# Varying a helical minibinder against ribosomal protein uL13

The target is uL13 from Acidobacteriota, a protein of the large ribosomal subunit, and the binder is a 64-residue miniprotein. All structures and binding outcomes described here come from computation, not measurement.

Target sequence: MGTYLAKARRGRVRWRLLDAEGWVLGRLAARASLVLTGKAFPDYTPHVDHREGLIVINAEKVRLTGKKLDEKLYRHYTGYPGGLKETSARRMLETRPERLIREAIEGMLPKTRLGERMAARLKVYAGPTHPHAAQDPEPLSFER

Starting design: GDDEEDREWRKIMAMLNIIIFEDFIEEVKEAIEKDPGSEMLNEDLSDLEMILQYHINELERVSQ

Here is the predicted structure of the unmutated complex.
Amino acid sequence: MGTYLAKARRGRVRWRLLDAEGWVLGRLAARASLVLTGKAFPDYTPHVDHREGLIVINAEKVRLTGKKLDEKLYRHYTGYPGGLKETSARRMLETRPERLIREAIEGMLPKTRLGERMAARLKVYAGPTHPHAAQDPEPLSFER
Amino acid sequence: GDDEEDREWRKIMAMLNIIIFEDFIEEVKEAIEKDPGSEMLNEDLSDLEMILQYHINELERVSQ
Repeated sequence: MGTYLAKARRGRVRWRLLDAEGWVLGRLAARASLVLTGKAFPDYTPHVDHREGLIVINAEKVRLTGKKLDEKLYRHYTGYPGGLKETSARRMLETRPERLIREAIEGMLPKTRLGERMAARLKVYAGPTHPHAAQDPEPLSFER
Repeated sequence: GDDEEDREWRKIMAMLNIIIFEDFIEEVKEAIEKDPGSEMLNEDLSDLEMILQYHINELERVSQ
């Protein structure tokens, strides 16, 4: 009986819920990548698909920068033609918050087939609701 | 067109990722100073530096 239960649970994705409101984008993306890779949990083993899933809500309410990021943008990109400005990043958030968050998190995942599987278990929603109640996602309570 | 808008999006994302990874690498380096024998932290740093280089290369590919 235990062996059969373990096999059934091995095939199921464990879904977690992360509320993006109040997070700085980079910190959110780093934390989300730790969840998807399994590194956030004590049973992590390298090169294993831990079948972790992540639902992100309130993507439209993520904070793009603090003062430190603004200073880095100014210092690193003021000399580039068409360089990045805070207004360009703000427009991305205003028009495509789900894409911005998804791509920031995907940018932190391994560039392997395993990383692609992790990315497929990421669901991002601009507002406070999501349609995945059936997956019974466990809210995350990470400190920023 | 769509290809030009997508190239601009990828350029902006690459720049954002470079800044994010440089900040995260700094934090991991500070953590290594407090625990220099940690194999996990040193492997994390190596992984982060590889991903940073990926985004630097992406920025070069999409820049004009």

The starting design meets the target with two helices. On helix 1, binder E5 and D6 form salt bridges with target R96 and R99, respectively, and binder W9 lies among target M92, R96, R99, L100 and E103. A hydrophobic stripe continues through binder I12, M13, M15, L16, I19, I20, F21 and F24, while D23 pairs with target K68 and K72. On helix 2, binder D44, Y54 and H55 meet target K39, K111 and G107, in that order.

Each candidate adds a mutation to the template, the best design so far, and is compared with it.

1. D23H is predicted to be damaging. The binder's aspartate forms salt bridges with target K68 and K72, whereas the histidine cannot be placed reliably. A mostly neutral ring probably makes a poor substitute for a negative charge beside lysines.

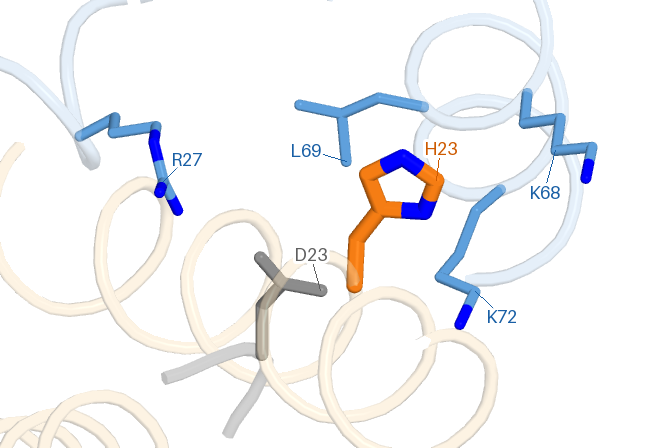
D23H with target R27, K68, L69 and K72, showing the old side chain in gray, the new one in orange and target residues in blue. The close-ups each come from a single predicted structure, whose polar contacts are dashed; some don't hold up in repeat predictions, and the text doesn't count them.

2. D6E is far superior by the score and gives the new template. Both acids form a salt bridge with target R99, and binder M13 loses its contact with target M92. Glutamate's extra methylene may let it reach the arginine more comfortably, but the contacts alone do not explain so large a gain.

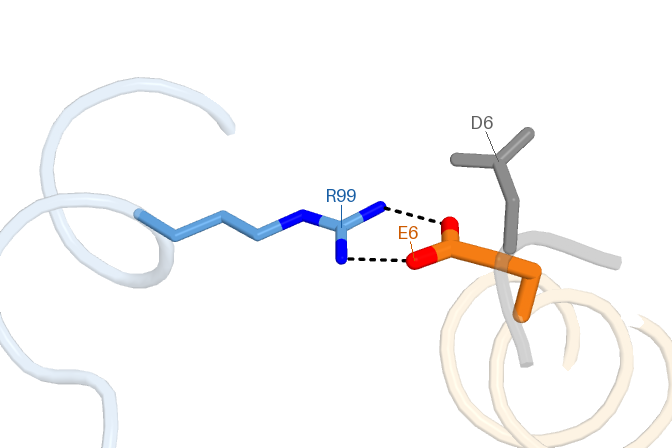
D6E beside target R99.

3. D44I, on helix 2, is expected to help greatly and is carried forward. The salt bridge with target K39 gives way to a glancing contact, while binder M40 gains packing against target Y44. A nonpolar residue that favors helices more than aspartate does may seat this stretch better, outweighing the lost charge pair.

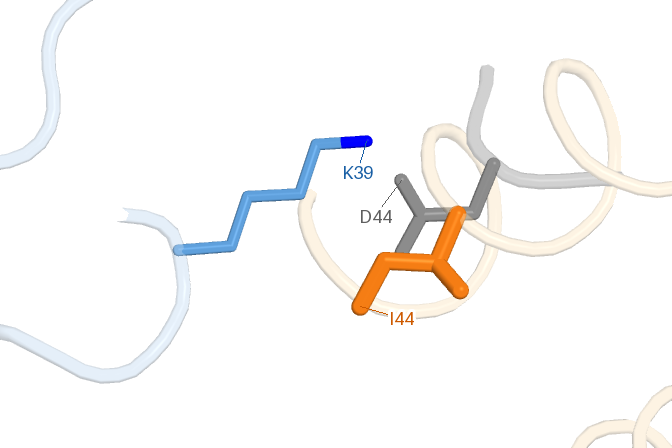
D44I beside target K39.

4. L16D is predicted to be severely damaging. In the current template, the leucine nestles among target L25, L64 and L69; the aspartate's position is uncertain. The likely cost is that of stripping water from a carboxylate and surrounding it with leucines that cannot offset its charge.

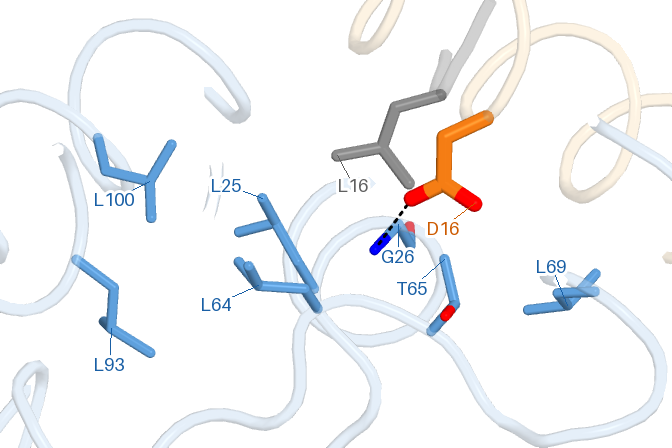
L16D with nearby target residues, including L25, L64 and L69.

5. I20Q is inferior by the score. Glutamine keeps the isoleucine's contacts with target L25 and G26 but loses M108, and binder E8 no longer rests against target Y77. A polar amide seems less suited to this largely nonpolar patch.

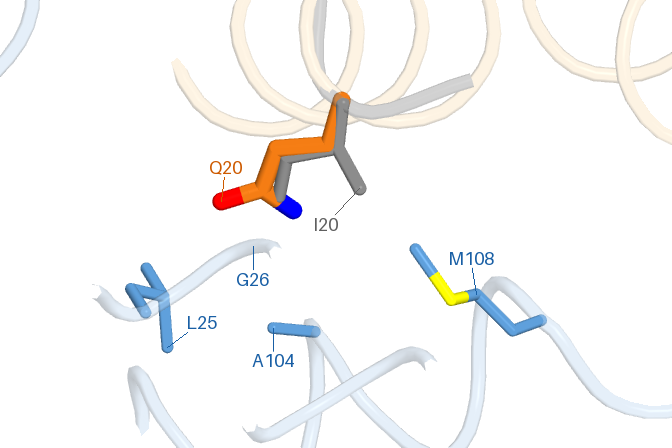
I20Q among target L25, G26, A104 and M108.

6. I12F is expected to hurt badly. Isoleucine sits against target A89 and L93, while phenylalanine exchanges L93 for M92. Its neighbors shift too: binder W9 loses target L93, binder E8 loses packing with target Y77, and binder M15 moves from target K72 to Y77. Although binder I19 gains target L73, the pattern suggests a ring too bulky to fit without disturbing the helix's seating.

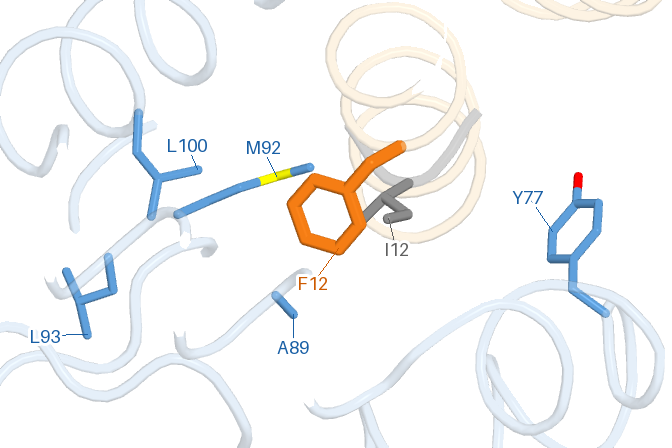
I12F with target Y77, A89, M92, L93 and L100.

7. M15W is predicted to be tolerated, with no clear gain, so the template keeps methionine. That residue touches target K72, L73 and H76, whereas tryptophan touches H76 and Y77. Binder E22 gains a salt bridge with target K72, but binder E8, L16 and I18 all lose some packing. These changes may roughly cancel.

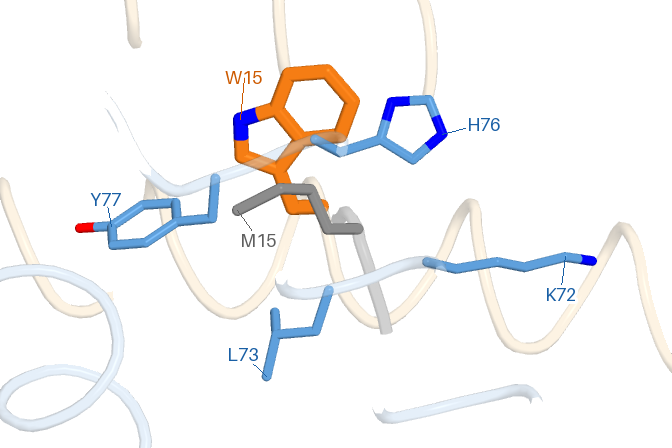
M15W with target K72, L73, H76 and Y77.

8. W9Y is far inferior to the template by the score. Tyrosine retains target M92, L93, R96 and R99, but gives up the tryptophan's packing with L100 and E103 and its hydrogen bond to E103. Binder M40 also parts from target Y44. In this template, the smaller ring's lost contacts appear to go uncompensated.

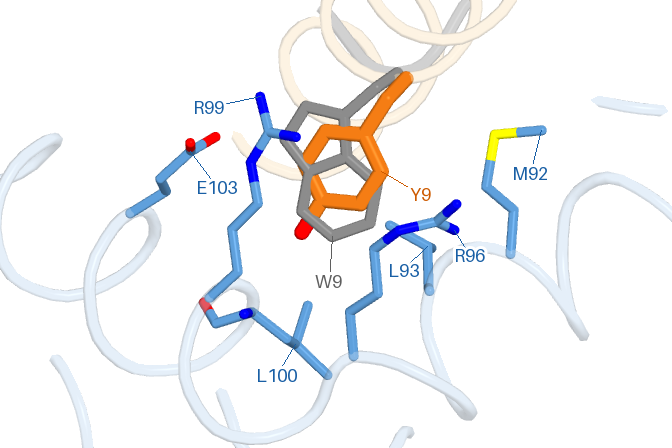
W9Y among target M92, L93, R96, R99, L100 and E103.

9. I51R leaves the score essentially level and is not adopted. Isoleucine only grazes the target segment from G107 to K111. Arginine hydrogen-bonds to the backbone of target M108 and leans on P110, but the cost of ordering and partly desolvating a long, charged side chain may absorb the benefit.

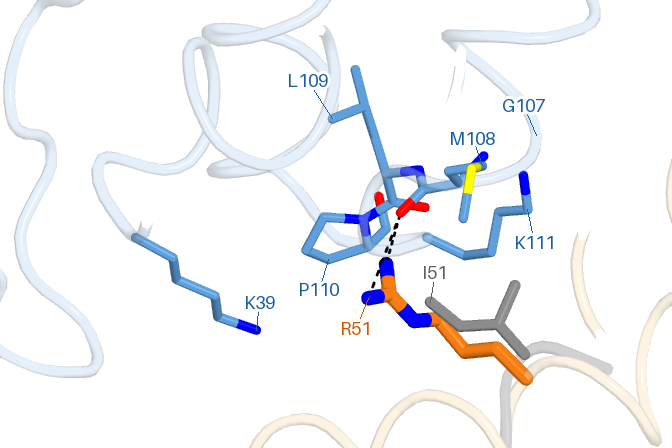
I51R with target K39 and the segment from G107 to K111.

10. H55F is expected to hurt. Both rings lie against target G107, but phenylalanine has no polar side-chain atom to preserve histidine's hydrogen bond to that backbone. Binder L16, F21 and M40 also lose contacts, with target L64, G107 and Y44 respectively. The hydrogen bond plausibly helps hold the binder in register.

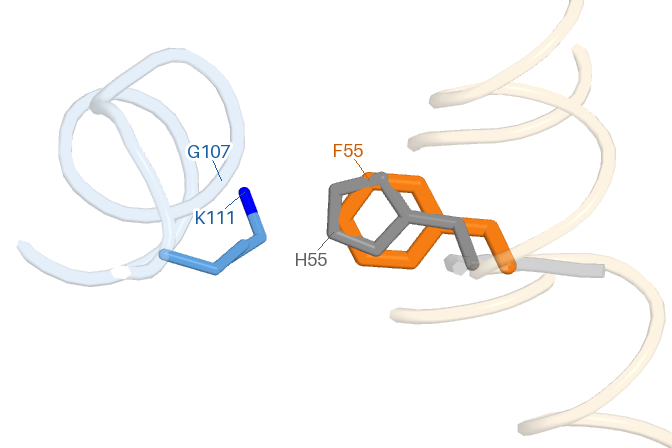
H55F near target G107 and K111.

11. Y54Q is predicted to be damaging. Tyrosine rests against target K111, which glutamine scarcely reaches. An aromatic face can cover the hydrocarbon stem of a lysine, and losing that cover is a likely cause.

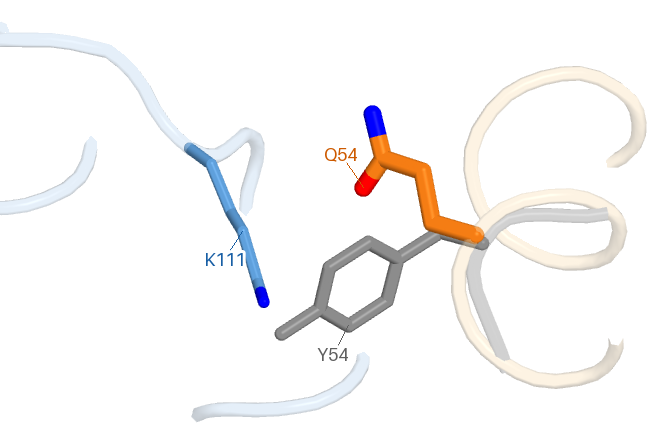
Y54Q beside target K111.

12. I51N is predicted to be tolerated but offers no advantage, so isoleucine stays. Asparagine only brushes target M108, L109 and K111, much as its predecessor does. With nonpolar, charged and small polar residues faring alike, binder position 51 seems to contribute little in this template.

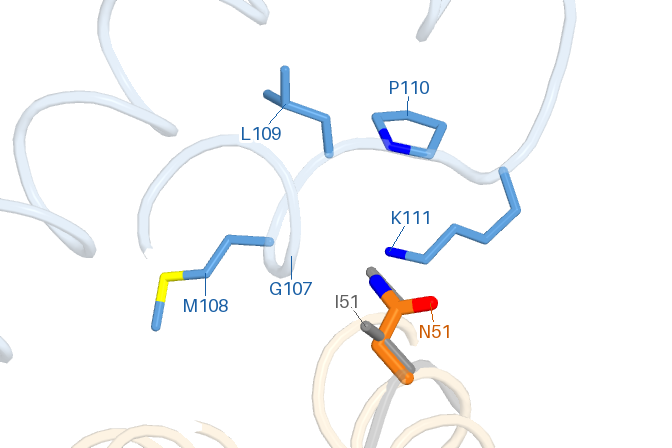
I51N along target G107, M108, L109, P110 and K111.

13. M15E is expected to do considerable harm. Methionine's contacts with target K72, L73 and H76 disappear, and glutamate instead meets target G83 and L84, hydrogen-bonding to the L84 backbone. In the altered pose, binder E6 gains target R96 and binder I12 and M13 gain target M92, but binder E8 loses target Y77 and binder W9 loses target L93. Since tryptophan is tolerated here, the position appears to need nonpolar bulk more than one exact shape.

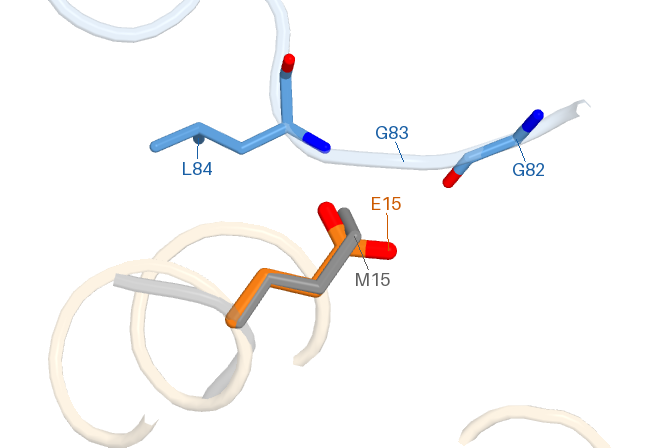
M15E near target G82, G83 and L84, with the old binder superimposed on the new pose.

14. Y54E is inferior by the score. Despite its complementary charge, glutamate forms no salt bridge with target K111 and makes only a marginal contact where tyrosine packs. As with glutamine, the lost packing probably accounts for the decline.

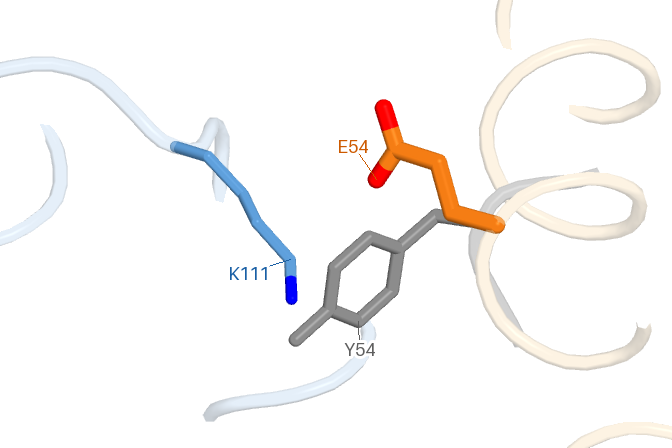
Y54E beside target K111.

15. F21L is predicted to be advantageous, and this candidate becomes the template. Leucine keeps the contact with target M108 and releases G107. Binder I20 gains target A104 and binder I51 settles against target M108 and L109, although binder I18 and I20 lose target K72 and L25, respectively. The smaller side chain may leave room for both helices to close around target M108.

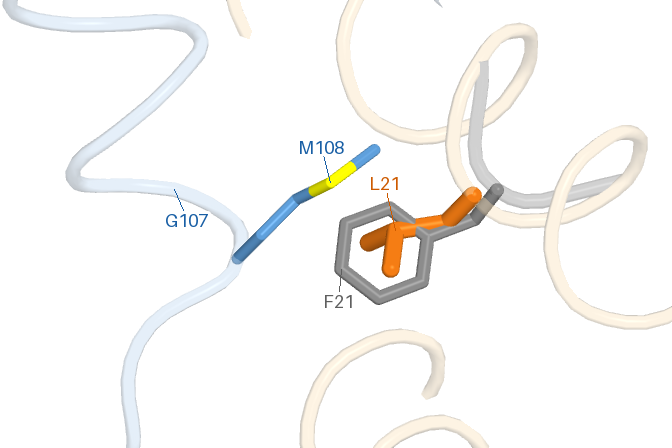
F21L near target G107 and M108.

16. I44M is expected to make little difference and is not kept. In this template, isoleucine lies against target L34 and K39, and methionine does the same. Binder I20 and E43 lose packing with target A104 and Y44, respectively, at no evident cost. Either nonpolar side chain seems to serve.

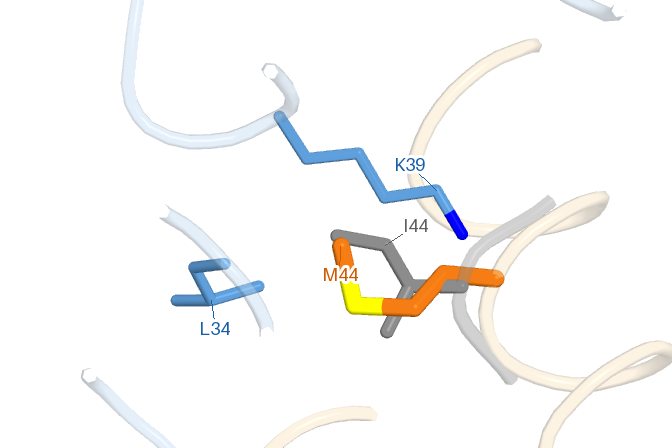
I44M with target L34 and K39.

17. Y54E, now on the template containing L21, is predicted to be tolerated, though tyrosine is retained. This time glutamate keeps the tyrosine's packing against target K111. That fits the idea that contact with the lysine matters more than the ring itself, and shows how a mutation's effect can depend on its background.

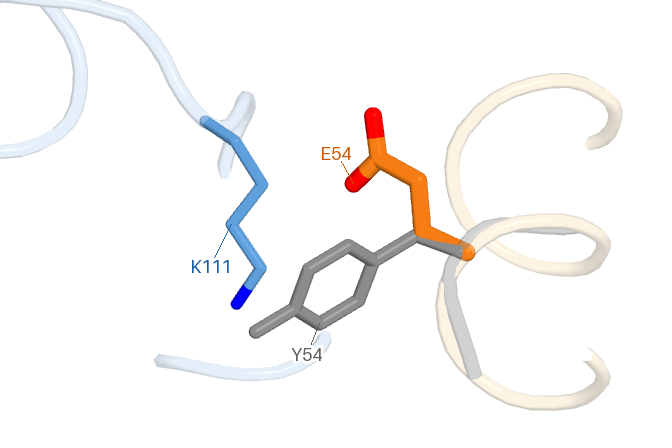
Y54E and target K111.

18. W9Y on this same template is about equal by the score, and tryptophan stays. Tyrosine again holds target M92, L93, R96 and R99 while losing L100 and E103, hydrogen bond included. Now, however, binder M13 gains target A104 and binder M40 keeps target Y44. Packing elsewhere may cushion the loss, since the ring's own contacts do not explain the difference from candidate 8.

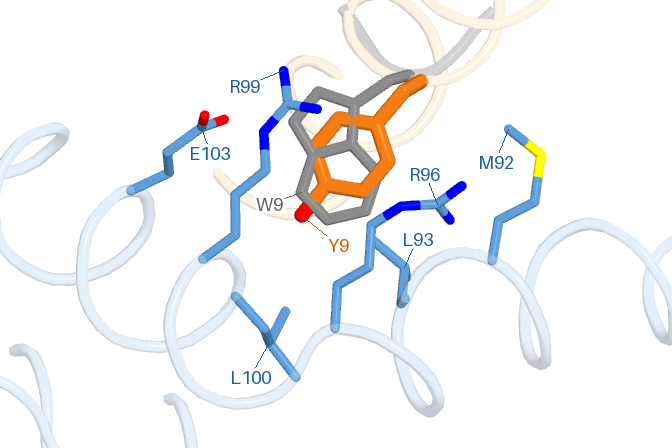
W9Y with target M92, L93, R96, R99, L100 and E103.

The best design overall is candidate 15, which carries D6E, F21L and D44I. It is far superior to the start by the score, and its interface is predicted with confidence.

Final design: GDDEEEREWRKIMAMLNIIILEDFIEEVKEAIEKDPGSEMLNEILSDLEMILQYHINELERVSQ

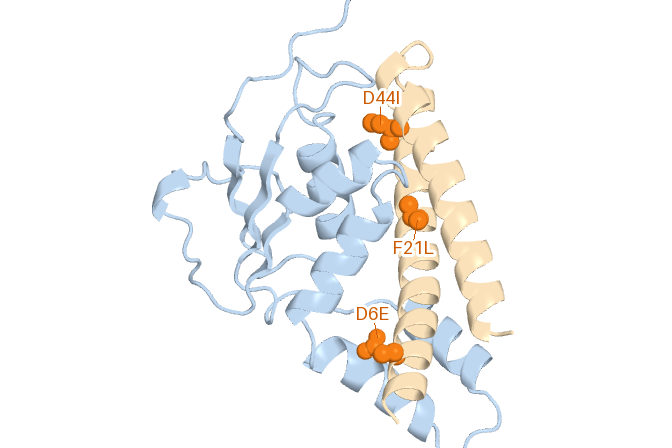
The whole final complex, with the target in pale blue, the binder in pale orange and side chains that differ from the start as orange spheres.

Against this target, the predictions favor a hydrophobic face on helix 1 with carefully sized side chains. Binder I12 fits target A89 and L93, binder L16 fills the target's leucine cluster, and binder I20 and L21 meet target M108. Binder position 15 accepts methionine or tryptophan. At position 9, tryptophan is the safer choice, as tyrosine matches it only with L21 present. Acids flank this face, with binder E6 reaching target R99 and binder D23 pairing with target K68.

On helix 2, the predictions favor isoleucine or methionine at 44 against target L34 and K39, a hydrogen-bonding histidine at 55 for the target G107 backbone, and a residue at 54 that stays against target K111, most dependably tyrosine. Binder position 51 is permissive, at least with F21 present. They argue against acids at binder positions 15 and 16, a polar amide at 20, phenylalanine at 12, 21 or 55, and removal of the negative charge at 23.